Tuning a nanobody against a bacterial universal stress protein

The target, a bacterial universal stress protein: MLKKEIKHILAPVDESSRSHRVVERAIEMAETFQAKLILLHVRQKVPDILGEPYYQKVLNQYMEKAEMITAPLKKLIEESGVAHEVLILEGDPAEAIIDAAGDEKCDLIVMGTRGLTNFQGMALGSVSHKVIHVMDLMILLVP

The starting binder, a 113-residue nanobody: QVQLQESGGGLVQPGGSLRLSCAASGTKFGYHRSGWYRQAPGKERELVASIYSSGRPMYAESVEGRFTISRDNVKNTLYLQMNSLKPEDTAMYYCRDNYSDSWGQGTQVTVSS

Predicted structure:
């Protein structure tokens, strides 16, 4: 049945409480397939109109937040021994996920069904919905 | 066969600017992630900037706001504009095509007073 080789797994995460569970499932998949795990966080873009030194100040704040989100998740991956990389991209989350999955040659995306921006009571968040609608690869949704 | 050729390095004073170029054959920069890496003596090679096929950039924190990666798909050429250069930017700079995992031979950037 599953003769396709899974070599690269993308795990997009945000600051929602579900990200820990998403990473746990992604680690299990990476262990099972002996695949590289790519942890992805998408941060806000620093406004283009800012000049120095304000541009650098805002950038530092956005990067600190991104590291606060990704650092504990990276620690989980490190403790598992799975080969991995952490990417912090900027812009629209769905578009960045699509870009990363394509260019990083991912075979599987492991992502949550809901996040901070989701309408309550919905089974599938707007980012997940858009990614599923656009991508032609395997997606594992973590409730 | 992928071939990457960097140019544009040199000696520059702190606060100065340089523009690196990387011409490619055997690959198309607009189809995959590509980027610039650097290696200072005794250090590991590190990412400086990447550009995705969509045009989305990614920068090392140490250079974001000072460096700009861009691509000319017609000339099949990757660029790195380096402004406000600091002594810690001194390194050999390499162009990489992430799809073929190919590297150029490097161009030296030296920032000193």
């Amino acid at each position: 049945m599953l003769k396709k080789e899974i070599k690269h797994i993308l795990a997009p995460v945000d600051e929602s409480s579900r990200s820990h569970r998403v990473v746990e499932r992604a680690i299990e998949m990476a262990e099972t397939f002996q695949a590289k795990l790519i942890l992805l966080h998408v941060r806000q873009k620093v406004p283009d109109i800012l000049g120095e030194p304000y541009y650098q100040k805002v950038l530092n704040q956005y990067m600190e937040k991104a590291e606060m989100i990704t650092a504990p998740l990276k620690k989980l991956i490190e403790e598992s021994g799975v080969a991995h990389e952490v990417l912090i991209l900027e812009g629209d989350p769905a578009e960045a996920i699509i870009d990363a999955a394509g260019d990083e040659k991912c075979d599987l995306i492991v992502m949550g069904t809901r996040g901070l921006t989701n309408f309550q009571g919905m089974a599938l968040g707007s980012v997940s919905h858009k990614v599923i609608h656009v991508m032609d690869l395997m997606i594992l949704l973590v409730p | 066969q992928v071939q990457l050729q960097e140019s544009g390095g040199g000696l520059v004073q702190p606060g100065g600017s340089l523009r690196l170029s990387c011409a490619a054959s055997g690959t198309k920069f607009g189809y995959h992630r590509s980027g610039w890496y650097r290696q200072a003596p005794g250090k590991e090679r590190e990412l400086v900037a990447s550009i995705y096929s969509s045009g989305r950039p990614m920068y090392a924190e140490s250079v974001e706001g000072r460096f700009t990666i861009s691509r000319d798909n017609v000339k099949n050429t990757l660029y790195l504009q380096m402004n406000s250069l600091k002594p810690e930017d001194t390194a050999m700079y390499y162009c990489r095509d992430n799809y073929s995992d190919s590297w150029g031979q490097g161009t030296q950037v030296t920032v000193s007073s």

The site combines a target strand carrying L87, L89 and E90 with an acidic helix carrying E95, D99 and D103. The binder meets it mainly through CDR2, with help from R33 in CDR1. Numbering runs sequentially along each chain rather than following an antibody scheme. Every structure and outcome here is computed, not measured.

1. Claim: the R56T, P57I variant binds better than the starting design. Agree or disagree? Prediction: disagree; it binds far worse. Binder R56 originally forms salt bridges with target E95 and D99, hydrogen-bonds to the E90 backbone and rests on L89 and A96, while P57 only grazes E90. The variant finds no reliable pose, possibly because short, neutral threonine gives up those salt bridges.

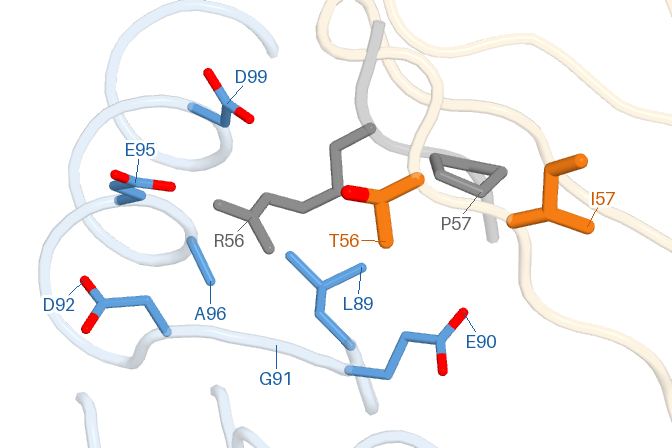
R56T and P57I near target L89, E90, E95 and D99, with old side chains gray, new ones orange and target residues blue. Throughout, dashed lines are the polar contacts of just the one model drawn; the text goes by what most predictions agree on, which may be fewer bonds.

2. If R56T, P57I and N98M go in together, is the complex more or less stable? Prediction: far more stable, making this the best design so far. The pose shifts. Binder T56 lies against target L89 and A96 and hydrogen-bonds to D99. I57 packs against E90 and makes a backbone-to-backbone hydrogen bond with it, which proline, lacking an amide hydrogen, cannot donate. Binder R33 and Y52 switch their polar contacts from target E104 to D103. Only N98M separates this from design 1, yet CDR3 position 98 makes no lasting target contact, so its effect is presumably indirect.

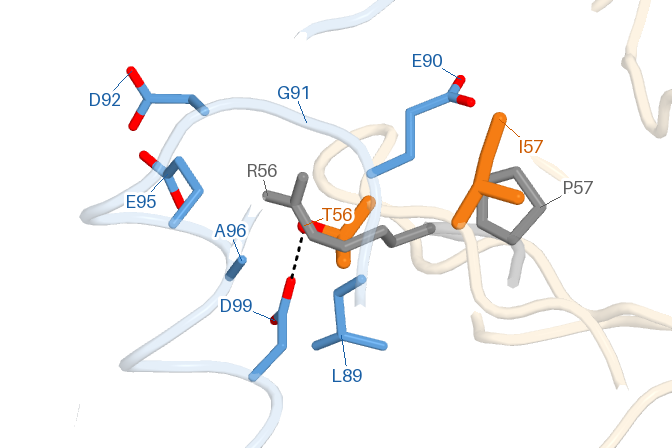
R56T and P57I beside target L89, E90, A96 and D99.

3. Do Y52F and Y59F raise binding? Prediction: they don't; they lower it sharply. Binder Y52 lies against target D99 and D103 and hydrogen-bonds to D103, whereas Y59 only brushes R43 and E90. Both swaps remove a hydroxyl, and no dependable pose remains. Position 52 is the likelier culprit, though the two are not separated.

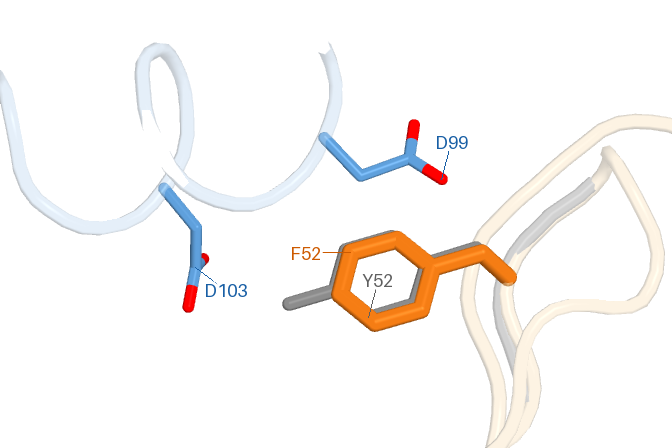
Y52F overlaid on the earlier pose, with target D99 and D103.

4. Do F29V and G30S impair binding? Prediction: no; binding is left about intact. Neither CDR1 position holds a steady contact with the target before or after, which fits the flat result. Design 2 stays ahead.

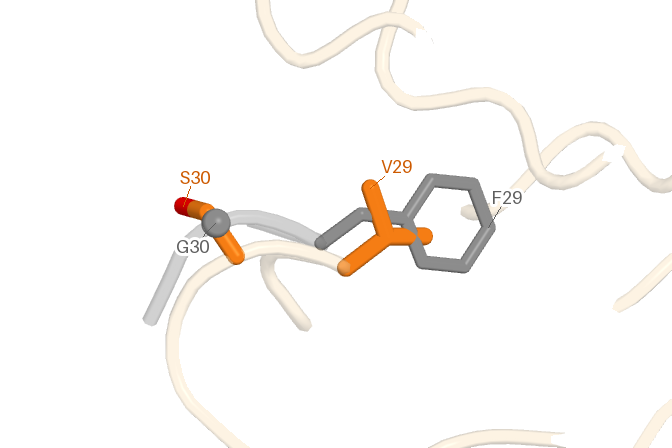
F29V and G30S, with no target residue close enough to draw.

5. Claim: the Y52W, S54V, I57P variant beats the best design so far. Agree or disagree? Prediction: disagree; it is far weaker, with no convincing pose. Each swap threatens a hydrogen bond to the target: Y52's with D103, S54's with D99 and I57's with the E90 backbone. Any of these could explain the drop.

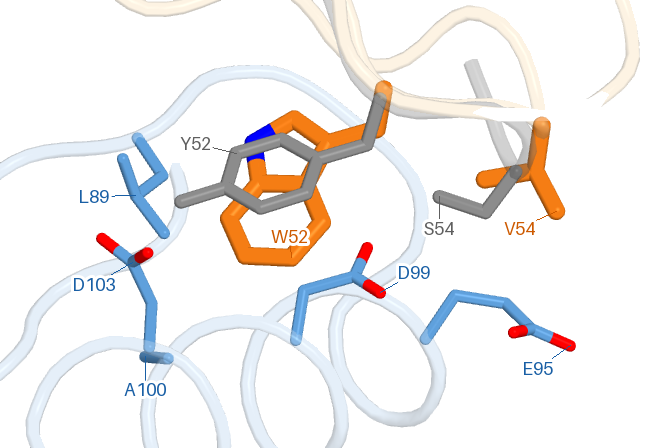
Y52W and S54V overlaid on the earlier pose, near target E95, D99 and D103.

6. With Y52D and I57Y, is the complex more or less stable? Prediction: much less stable, and the binder has no settled placement. Aspartate at 52 would face target D99 and D103, where like charges should repel. Tyrosine also adds bulk where I57 meets target E90, so the blame may be shared.

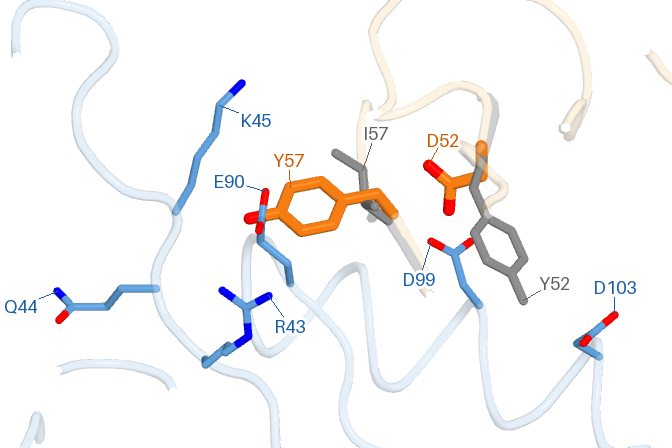
Y52D and I57Y overlaid on the earlier pose, near target K45, E90, D99 and D103.

7. Do Y52H, G55S and Y59F strengthen binding? Prediction: they don't; it falls steeply, with no trustworthy pose. Histidine can hydrogen-bond but may not reach target D103 as tyrosine does. Binder G55 and Y59 only skim the target, although replacing glycine could strain the CDR2 turn.

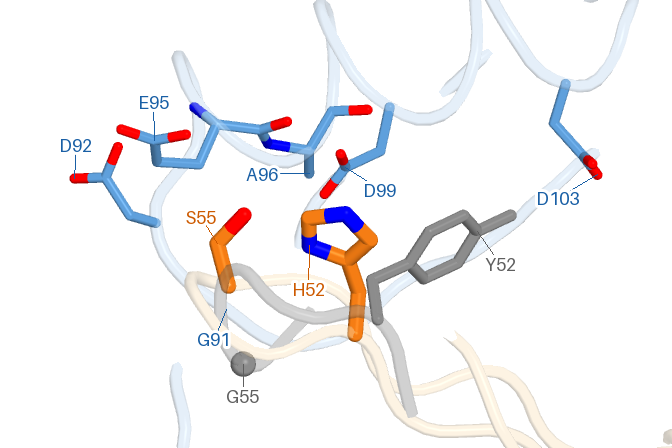
Y52H and G55S overlaid on the earlier pose, near target E95, D99 and D103.

8. Do T56V and M58L hurt binding? Prediction: no; it is about unchanged, and neither is kept. Binder V56 loses threonine's hydrogen bond to target D99 but still covers L89 and A96 and adds contact with E95. L58 sits on target L87 and L89, as methionine does. Preserved packing seems to be enough here.

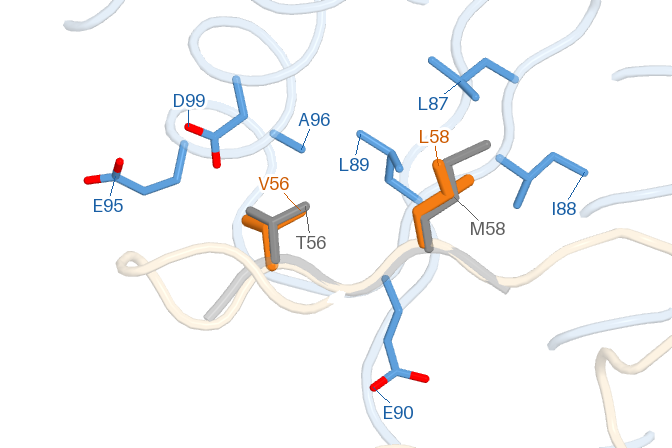
T56V and M58L against target L87, L89, A96 and D99.

9. Claim: the H32T, I57A, D101G variant is the better binder. Agree or disagree? Prediction: disagree; it is far worse and has no reliable pose. Of the original residues, only binder I57 steadily touches the target, at E90. Alanine would trim that packing, but the swaps in CDR1 and CDR3 might also disturb the loops.

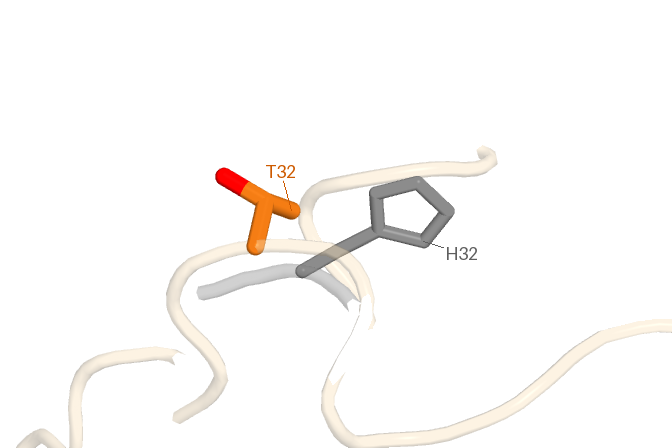
H32T overlaid on the earlier pose, with no target residue close enough to draw.

10. If Y31E, S34M and M58Y go in, is the complex more or less stable? Prediction: more stable, and this becomes the best design so far. Binder Y58 takes over methionine's contacts with target L87 and L89, where a broad ring plausibly covers the leucines better. Positions 31 and 34 stay out of steady contact, but they change too, so tyrosine cannot take sole credit.

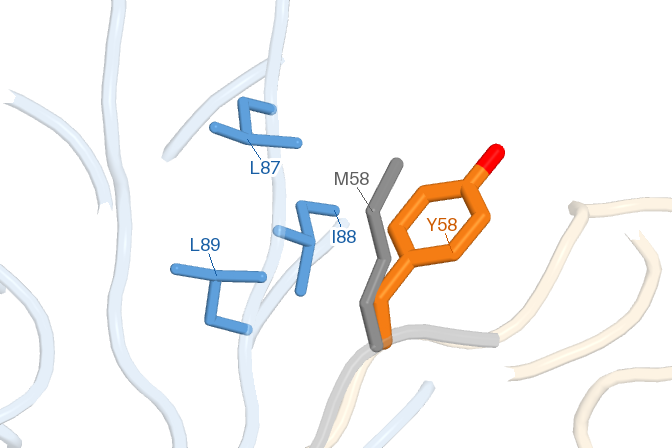
M58Y beside target L87, I88 and L89.

11. Do I57L and Y58F raise binding? Prediction: they don't; binding is about flat, so design 10 stands. Binder L57 keeps the packing and backbone bond with target E90 and also reaches K45. F58 still covers target L87 and L89, suggesting that the hydroxyl at 58 is dispensable.

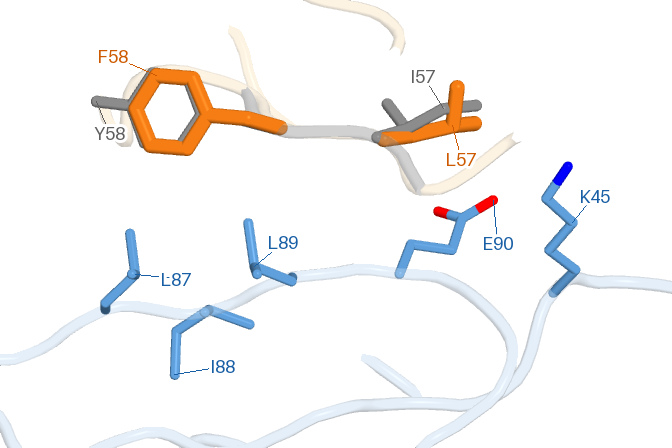
I57L and Y58F beside target K45, L87, L89 and E90.

12. Do Y52N and I57N impair binding? Prediction: yes, severely, leaving no dependable pose. Small, polar asparagines replace the ring that rests on target D99 and D103 and the hydrocarbon that rests on E90. Hydrogen-bonding ability alone apparently cannot make up for that packing.

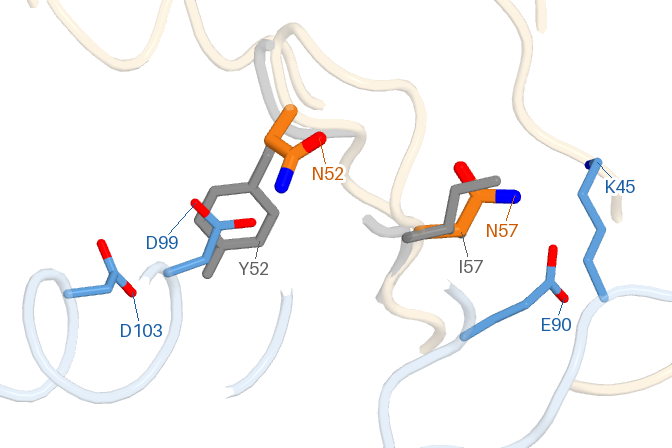
Y52N and I57N overlaid on the earlier pose, near target E90, D99 and D103.

13. Claim: the R33S, Y58W variant outdoes the best design so far. Agree or disagree? Prediction: disagree; it binds far worse, with no convincing placement. Serine cannot form binder R33's salt bridge with target D103, and tryptophan may be too large for Y58's spot on L87 and L89. Either could be responsible.

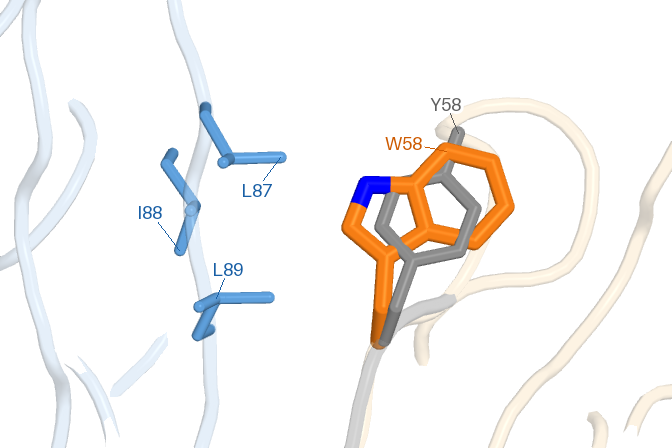
Y58W overlaid on the earlier pose, with target L87, I88 and L89.

14. With I57L and Y58L, is the complex more or less stable? Prediction: less stable. Binder L57 behaves as in design 11, but L58 touches only target L89, losing L87. Since the two designs differ only at 58, the ring appears to matter. Leucine does reach both in design 8, so its fit seems to depend on the surrounding sequence.

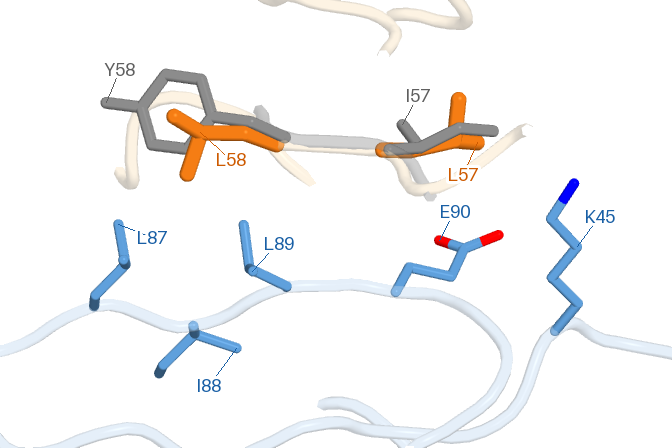
I57L and Y58L beside target K45, L87, L89 and E90.

15. Do F29V and S53A raise binding? Prediction: they do, giving a new best design so far. Binder S53 hydrogen-bonds to target D103 in the starting design, but by now neither position has a steady contact, before or after the swaps. The contacts do not explain the gain. F29V also appears in the neutral design 4, but with a different partner and background, so the credit remains open.

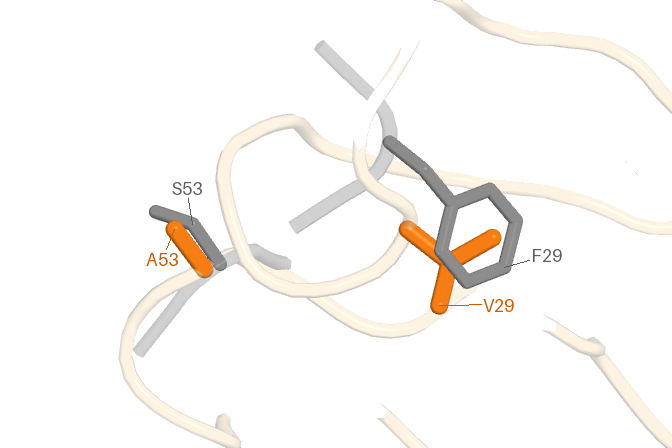
F29V and S53A, with no target residue close enough to draw.

16. Do Y52R, I57R and Y58I weaken binding? Prediction: yes, greatly, and no reliable pose emerges. Arginines look like natural partners for target D99, D103 and E90, but they displace the binder's Y52 and I57, while isoleucine removes the ring over L87 and L89. Complementary charge does not seem to compensate for the changed shapes.

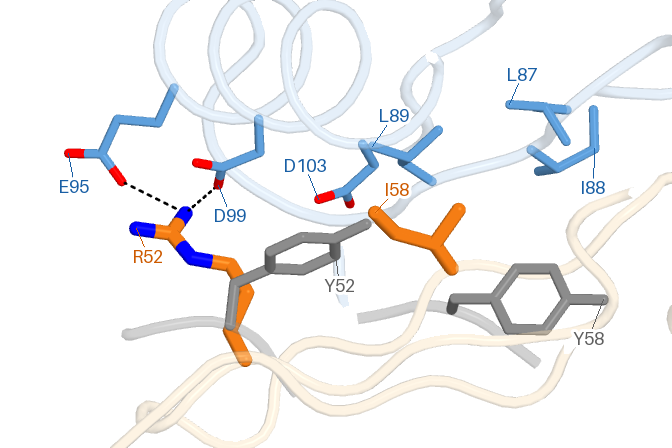
Y52R and Y58I near target L87, L89, D99 and D103.

Design 15 is the best overall, with a confidently modelled interface and far better predicted binding than the start. It carries F29V, Y31E, S34M, S53A, R56T, P57I, M58Y and N98M.

Its sequence: QVQLQESGGGLVQPGGSLRLSCAASGTKVGEHRMGWYRQAPGKERELVASIYASGTIYYAESVEGRFTISRDNVKNTLYLQMNSLKPEDTAMYYCRDMYSDSWGQGTQVTVSS

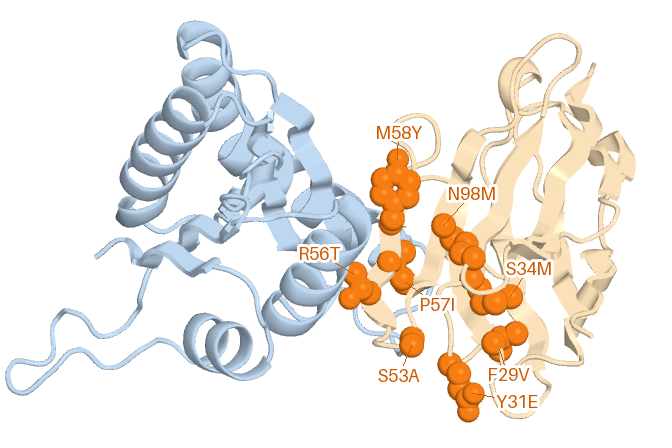
The whole final complex, with the target pale blue, the binder pale orange and side chains that differ from the start as orange spheres.

What does this target want? Along its acidic helix, the predictions favor hydrogen-bond donors on the binder: R33 and Y52 facing D103, and S54 facing D99. Position 56 suits a small branched residue, threonine or valine, over target L89 and A96, though only in designs that also carry M98. Along the strand, they favor isoleucine or leucine at 57, backbone-bonded to target E90, and tyrosine or phenylalanine at 58, covering L87 and L89. The binder's framework adds a salt bridge from E64 to target R43 and a backbone hydrogen bond from G65 to target Q56.

The predictions argue against replacing Y52, removing R33, putting proline, alanine, tyrosine or a polar residue at 57, and using tryptophan or isoleucine at 58, although each warning comes from combined swaps. They also favor attention to binder positions outside the interface, since N98M and the F29V, S53A pair improve computed binding without steadily touching the target.